# Designing a minibinder against an actinomycete sigma-70 factor

The target is the DNA-directed RNA polymerase sigma-70 factor from Actinomycetes, or possibly one domain of it.

Target sequence: MREARFRALYADTYDDVLRFAQRRVDHSHAEDVVADAFLVAWRRFAEAPHRDDDLRAWLFGVARNCLLNARRGADRRSALAVRLADADPVVDPVPDLRLDLAAAWKRLSPAEQEALALAVFEDLTSAQAARVIGISATAYRLRLLRARRALRRHLEPAALPILDLRENPS

Starting binder sequence: MKYKLSKKMEKKEKDGIVYVTLSIFDKDGKELFRIKFKIPIEEETKEVEKELEDILSDAKKLLESLLNPKKQ

Predicted structure:
């Protein structure tokens, strides 16, 4: 039963964990991070949550620790920068640069990128994301709010009317 | 989500170059996001296509998050 549950977790989350790593480290190292994360998860599976939603979030916490350990001098309070697009892709970007969102994303701090990524790309609740980072849920929600405001501010020169977030604080 | 956006990947080949356009539209068909790539046809692999689709998917999710802020 434990082995079958772990194999199901692996099958259900492999792509999610790979994308999580690929956004945070060079693609050449991402597979090593994934392998390390699942090895650690197997070794610690007795400590894993029983609920599948909590299990997936727990696995992202394991993967984040693997990423931090791979970085020289980083500690767990360090924020991990998150890429929206590969900085050095195989493809050539078109000179007609409508990269408003990608450019705006790159202007975010690592902490802002991480907060948004956990909520939006990994689809975690604030409680789950806060556990992944190691801060309170209240602190995470404040970070997330500030990150959204910063991203909106960086997009305003692009004149995206549907993204006008200058509404009253309501 | 109250505001569900549409994403689109279009490919056109001209003279050995594949032009890939990634687009996101609102419910009224207004284009919110566009990025183009030029890829030599010999370099247009399944891995490149997956990377482009991942970029498009992440961009869509991010824009939808801005349009549908969660209440705290």
């Amino acid at each position: 039963m434990r082995e079958a549950r772990f194999r199901a977790l692996y099958a259900d989350t492999y792509d999610d964990v790979l994308r999580f790593a690929q956004r945070r480290v060079d693609h050449s190292h991402a597979e090593d991070v994934v392998a390390d994360a699942f090895l650690v998860a197997w070794r610690r599976f007795a400590e894993a949550p029983h609920r599948d939603d909590d299990l997936r979030a727990w696995l992202f916490g394991v993967a984040r620790n693997c990423l931090l350990n791979a970085r020289r001098g980083a500690d767990r309070r360090s924020a991990l920068a998150v890429r929206l697009a590969d900085a050095d892709p195989v493809v050539d970007p078109v000179p007609d640069l409508r990269l408003d969102l990608a450019a705006a994303w790159k202007r975010l701090s690592p902490a802002e990128q991480e907060a948004l990524a956990l909520a939006v790309f990994e689809d975690l609740t604030s409680a789950q994301a806060a556990r992944v980072i190691g801060i309170s849920a209240t602190a995470y929600r404040l970070r997330l709010l500030r990150a959204r405001r910063a991203l909106r501010r960086h997009l305003e020169p692009a004149a995206l009317p549907i993204l006008d977030l200058r509404e009253n604080p309501s | 989500m109250k505001y569900k956006l549409s994403k689109k990947m279009e490919k056109k080949e001209k003279d050995g170059i594949v032009y890939v356009t990634l687009s996101i539209f609102d419910k009224d068909g207004k284009e919110l996001f566009r990025i183009k790539f030029k890829i030599p046809i010999e370099e247009e692999t399944k891995e490149v296509e997956k990377e482009l689709e991942d970029i498009l998917s992440d961009a869509k999710k991010l824009l939808e998050s801005l349009l549908n802020p969660k209440k705290q």

All structures here are computed rather than measured, and each change in binding reflects how a model rates that variant's predicted interface.

## Trial 1: Asp54→Lys

What happens when Asp54→Lys reverses a charge on the binder's helix?

Prediction: Binding is reduced. Asp54 lies against the target's Arg19 and forms a salt bridge with it, whereas the lysine variant has no reliable placement. A positive side chain probably repels that arginine. The starting design remains the parent sequence, the best so far.

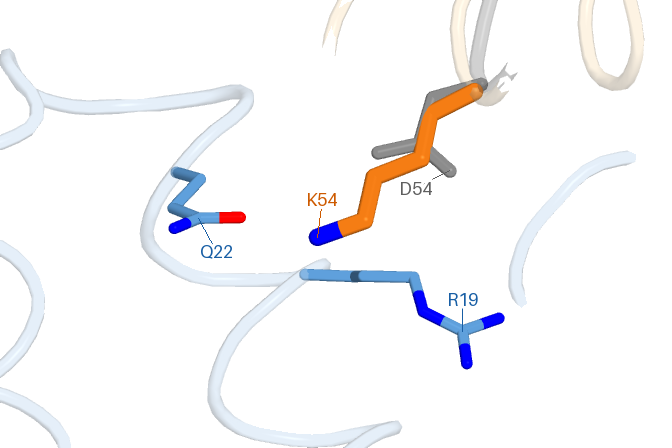
Asp54→Lys near the target's Arg19 and Gln22, with the old side chain gray, the new one orange and target residues blue. Only one of the repeated predictions is pictured each time, with dashes for its possible hydrogen bonds; the text counts only contacts that most of the models share.

## Trial 2: Ala59→Glu

How does the binder's helix respond to Ala59→Glu?

Prediction: Binding is much weaker. Ala59 only grazes the target's Leu84 and Leu101, and with glutamate the model cannot dock the binder convincingly. A larger, charged group likely fits poorly between these leucines, so alanine stays.

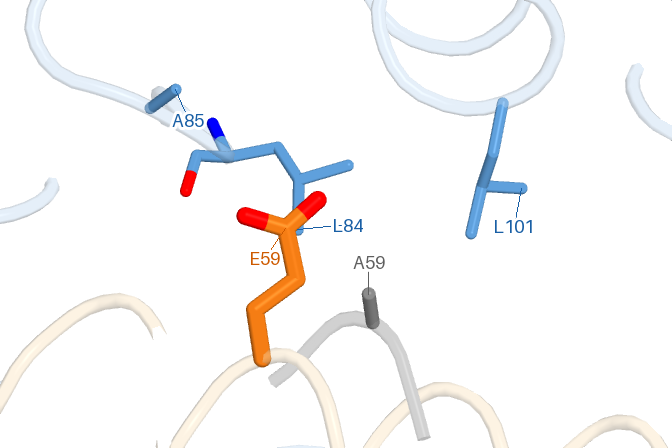
Ala59→Glu, with the variant overlaid on the earlier design's pose, beside the target's Leu84, Ala85 and Leu101.

## Trial 3: Leu62→Val + Leu67→Tyr

What follows from Leu62→Val + Leu67→Tyr, both in the binder's helix?

Prediction: The pair reduces binding. Leu62 nestles among the target's Leu101, Trp105, Val120 and Leu151, while Leu67 meets the target's Ile162 and Leu163. The variant finds no dependable pose. Shorter valine or bulkier tyrosine could spoil the fit, but their effects cannot be separated. Both leucines stay.

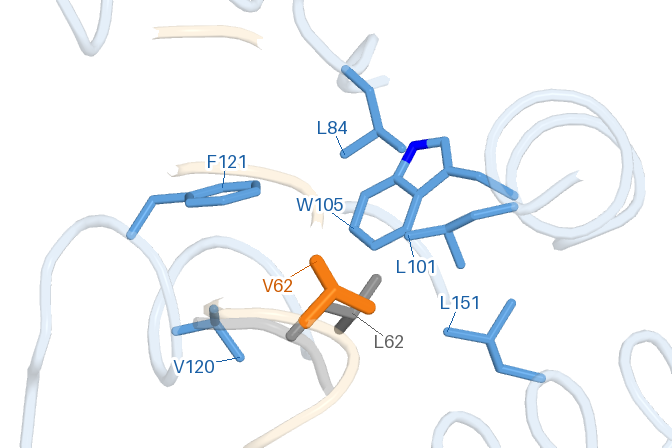
Leu62→Val among the target's Leu101, Trp105, Val120 and Leu151.

## Trial 4: Leu62→Met

What does Leu62→Met do on its own?

Prediction: Binding is weaker than for the parent sequence. Methionine is also hydrophobic, yet leucine's packing around the target's Trp105 gives way to an uncertain pose. This pocket seems to care about shape as well as greasiness, and Leu62 is retained.

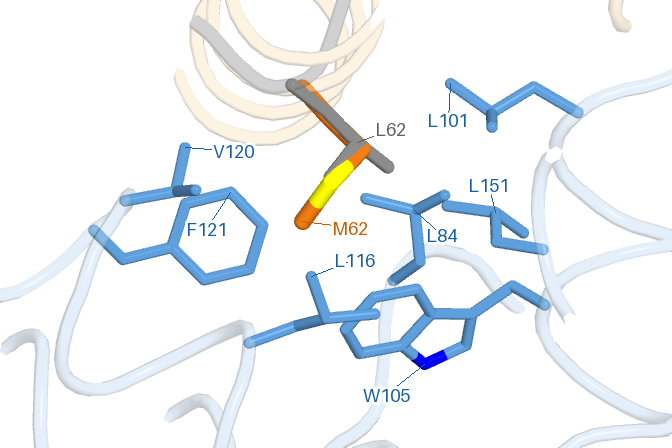
Leu62→Met with the target's Leu101, Trp105, Val120 and Leu151.

## Trial 5: Ile35→Met + Lys36→Ile

How does the binder fare with Ile35→Met + Lys36→Ile in its third strand?

Prediction: Binding is improved. Ile35 has no lasting contact, but methionine reaches the target's Ala85. Position 36 goes from resting on the target's Val94 to forming a backbone hydrogen bond with it.

The binder's Arg34, Phe37 and Lys38 also engage the target's Asp96, Pro93 and Val94, respectively, while the binder's Leu62 loses the target's Val120. The strand may pair better with this target loop, though neither substitution can be credited alone. Both enter the parent sequence.

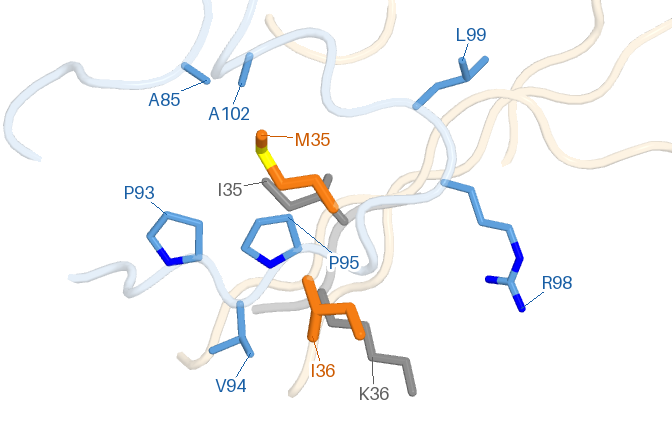
Ile35→Met + Lys36→Ile near the target's Ala85, Pro93 and Val94.

## Trial 6: Glu31→Asp + Leu66→His

What comes of Glu31→Asp + Leu66→His, in a binder loop and the helix?

Prediction: Together they weaken binding. Aspartate loses Glu31's salt bridge to the target's Arg98. Histidine still touches the target's Arg152, but trades Leu151 for Leu155 and loses the backbone hydrogen bond to Arg152. The pose shifts, undoing the strand's contacts with the target's Pro93 and Val94. Either substitution could be responsible, and neither is kept.

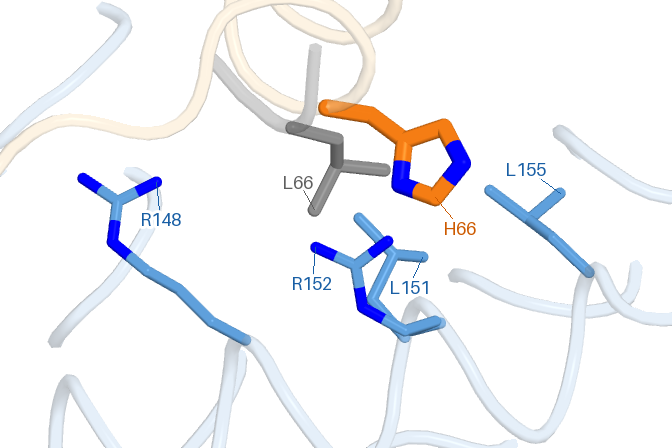
Leu66→His beside the target's Arg148, Leu151, Arg152 and Leu155.

## Trial 7: Lys70→Met

What is the effect of Lys70→Met in the loop after the binder's helix?

Prediction: Binding is stronger. Lysine makes no persistent contact, while methionine settles on the target's Leu144 and Arg148. An uncharged chain plausibly suits both the leucine and the arginine's hydrocarbon stem.

The pose moves, giving the binder's Ser65 a backbone hydrogen bond to the target's Arg148 but costing strand contacts with the target's Val91, Val94 and Asp96. Met70 is carried forward.

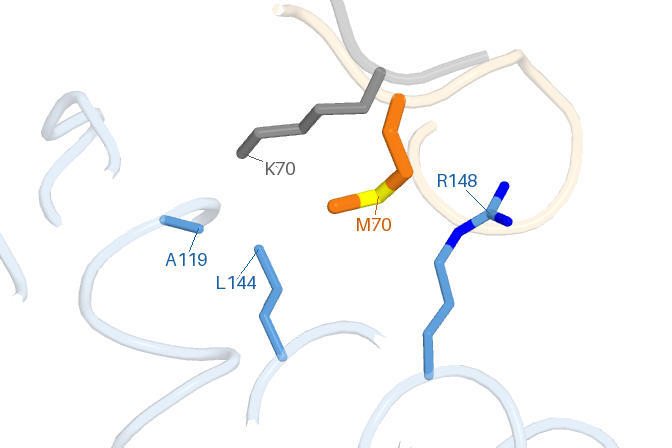
Lys70→Met next to the target's Ala119, Leu144 and Arg148.

## Trial 8: Ser65→Phe

How does Ser65→Phe, late in the binder's helix, change things?

Prediction: The substitution improves binding. Serine touches the target's Val120 and bonds through its backbone to Arg148. Phenylalanine keeps both and adds packing against the target's Leu116, Leu144 and Arg148, while the binder's Leu62 regains the target's Val120. The ring appears to cover a nonpolar patch that serine leaves open. Phe65 joins the parent sequence.

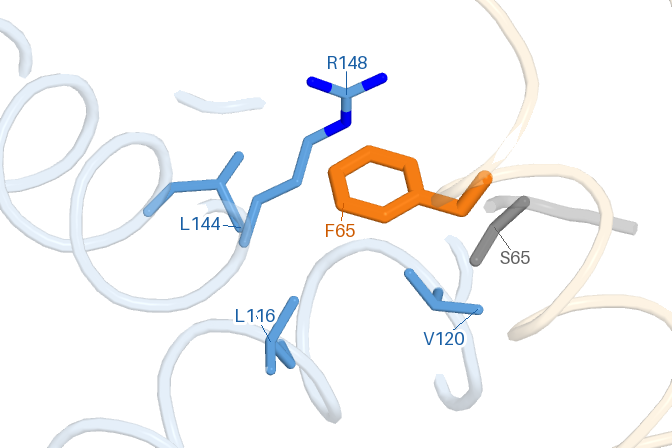
Ser65→Phe among the target's Leu116, Val120, Leu144 and Arg148.

## Trial 9: Asp54→Asn

What if Asp54→Asn removes the helix charge that trial 1 reversed?

Prediction: Binding is essentially unchanged. Asparagine still leans on the target's Arg19 without the salt bridge, and the binder's Arg34 gains a bridge to the target's Asp92. Trial 1 may therefore reflect lysine's charge or length more than the missing bridge. Asp54 stays.

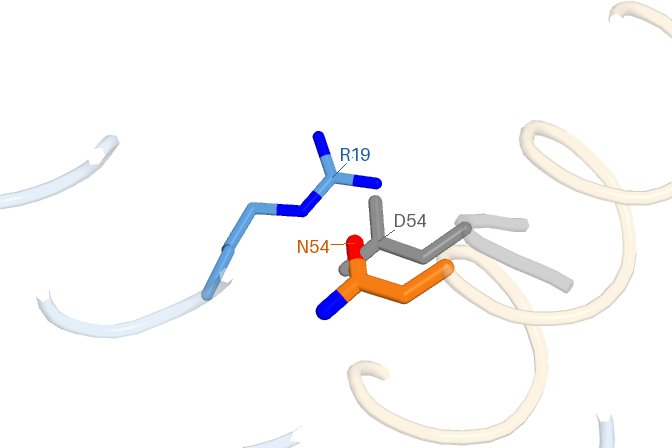
Asp54→Asn beside the target's Arg19.

## Trial 10: Asp54→Ser

And what of the smaller side chain in Asp54→Ser?

Prediction: Binding holds about level. Serine also touches the target's Arg19 with no salt bridge, and the binder's Arg34 slips off the target's Val94. A small neutral residue seems sufficient here, but the parent sequence keeps aspartate.

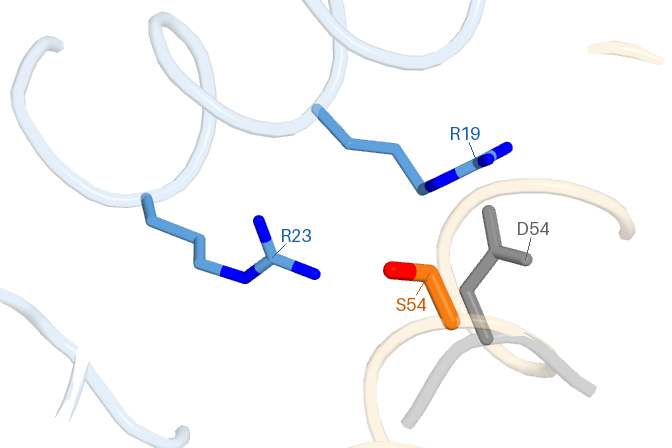
Asp54→Ser near the target's Arg19 and Arg23.

## Trial 11: Leu32→Glu

What does Leu32→Glu do at the start of the binder's third strand?

Prediction: There is no clear change in binding. Leu32 forms a backbone hydrogen bond with the target's Leu99, while glutamate holds no stable contact. That bond appears dispensable. The substitution is not adopted.

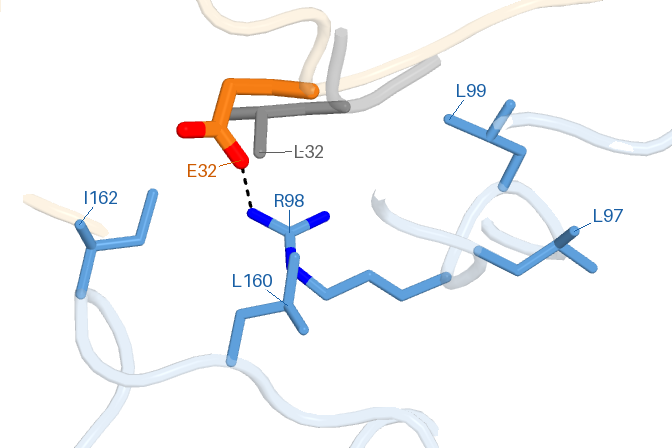
Leu32→Glu near the target's Leu97, Arg98 and Leu99.

## Trial 12: Leu66→Gln

How does the binder's helix take Leu66→Gln?

Prediction: Binding is reduced. Glutamine keeps contact with the target's Leu151 and Arg148, even adding a hydrogen bond to Arg148's backbone. However, it loses leucine's packing and backbone bond with the target's Arg152. As with histidine in trial 6, a more polar residue seems to suit this site less well. Leu66 remains.

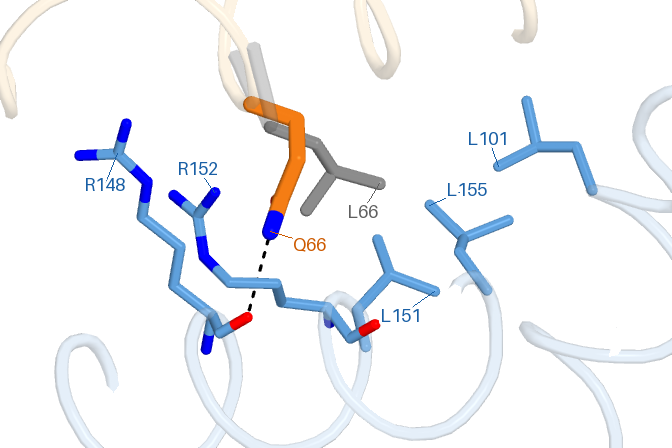
Leu66→Gln with the target's Arg148, Leu151 and Arg152.

## Trial 13: Tyr3→Lys

What happens with Tyr3→Lys, near the binder's N-terminus?

Prediction: Binding stays about the same. Tyrosine merely brushes the target's Arg166, and lysine makes no regular contact, suggesting a peripheral position. The parent sequence keeps Tyr3.

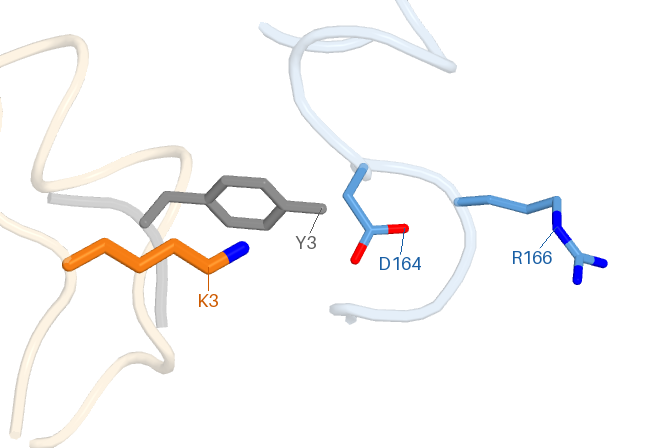
Tyr3→Lys near the target's Asp164 and Arg166.

## Trial 14: Ile36→Glu

How does a charge from Ile36→Glu affect the binder's third strand?

Prediction: It leaves binding effectively unchanged. In the current pose isoleucine only skims the target's Val90. Glutamate sits near the target's Asp92, also negative, with no evident penalty, perhaps because that loop can adjust. Ile36 is retained.

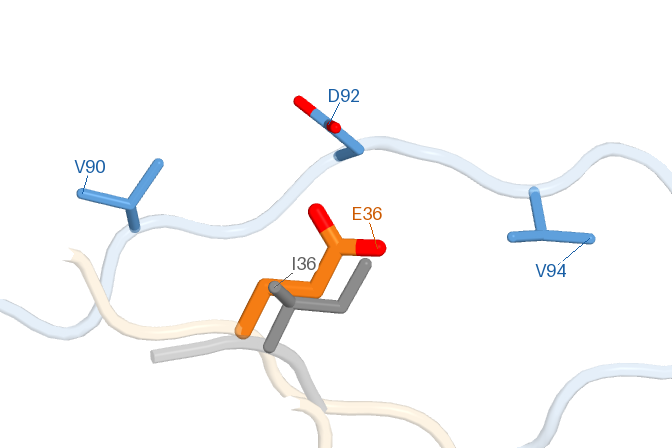
Ile36→Glu beside the target's Val90, Asp92 and Val94.

## Trial 15: Glu31→Gln

What results from Glu31→Gln in the loop before that strand?

Prediction: Binding is much as before. Both side chains make only glancing contact with the target's Leu97. Glu31 has no salt bridge in this parent sequence, so there is probably little to lose. Glutamate stays.

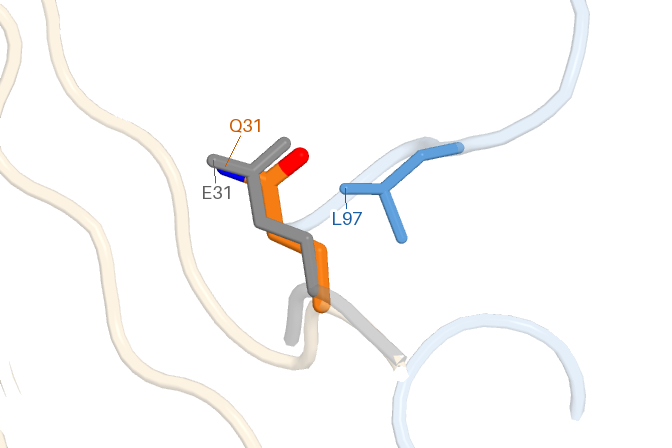
Glu31→Gln next to the target's Leu97.

## Trial 16: Phe37→Leu

What follows when Phe37→Leu removes a ring from the binder's third strand?

Prediction: No real difference in binding emerges. Phenylalanine rests on the target's Pro89, whereas leucine finds no consistent partner. The ring's contact seems to contribute little. Phe37 is left in place.

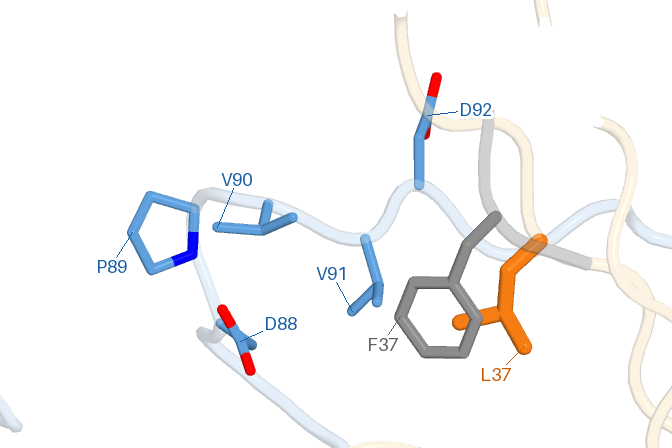
Phe37→Leu near the target's Asp88, Pro89 and Val90.

## Trial 17: Leu32→Ile

How does the binder respond to the different branching of Leu32→Ile?

Prediction: Binding is about unchanged. The backbone bond to the target's Leu99 gives way to faint contact with its Arg98 and Leu99. Along with trial 11, this suggests a tolerant position. Leu32 stays.

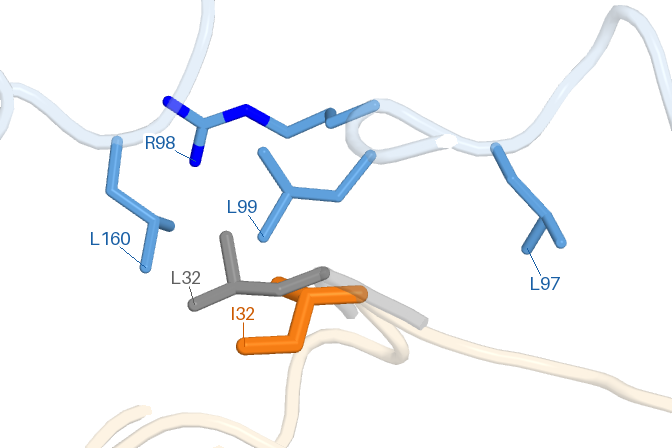
Leu32→Ile near the target's Leu97, Arg98 and Leu99.

## Trial 18: Phe33→Thr

What does Phe33→Thr do in the binder's third strand?

Prediction: Binding is improved. Phenylalanine lies on the target's Leu101, while threonine packs against the target's Leu99 and hydrogen-bonds to its backbone. The binder's Glu31 regains its salt bridge to the target's Arg98, although the binder's Arg34 now sits near that same positive charge and the binder's Met35 leaves the target's Ala85. A compact side chain with a hydroxyl may seat the strand better against the loop. Thr33 is kept.

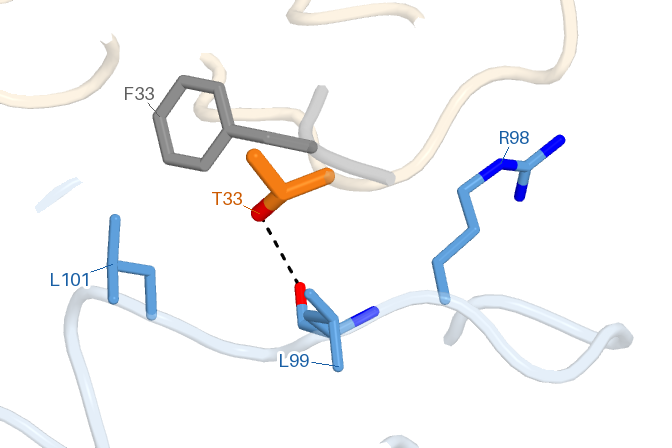
Phe33→Thr with the target's Arg98, Leu99 and Leu101.

## What this target wants from a binder

The best design combines Phe33→Thr + Ile35→Met + Lys36→Ile + Ser65→Phe + Lys70→Met. It has a confidently modelled interface and much stronger predicted binding than the starting design.

Final binder sequence: MKYKLSKKMEKKEKDGIVYVTLSIFDKDGKELTRMIFKIPIEEETKEVEKELEDILSDAKKLLEFLLNPMKQ

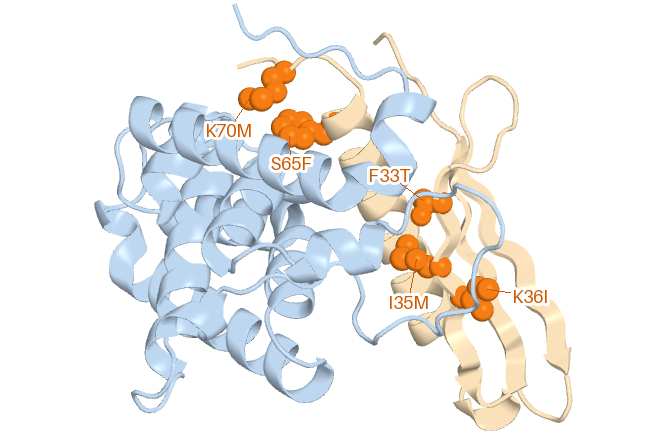
The whole final complex, with the target pale blue, the binder pale orange and side chains that differ from the start as orange spheres.

The predictions favor well-fitted nonpolar side chains in and just after the binder's helix. Leucine at 62 suits the target's pocket around Leu101, Trp105 and Val120, and leucine at 66 meets the target's Leu151 and Arg152. An aromatic ring at 65 and methionine at 70 extend the packing over the target's Leu144 and Arg148.

The binder's Asp58 pairs with the target's Arg19 and Arg23, though it is never varied, and position 54 accepts an acidic or small neutral polar residue. On the strand, the predictions favor threonine at 33 against the target's Leu99, with Met35 and Ile36 supported only as a pair. Binder positions 3, 31, 32, 36 and 37 tolerate the single substitutions tried.

The predictions argue against lysine at 54, methionine at 62, glutamine at 66 and, most strongly, glutamate in place of the small alanine at 59.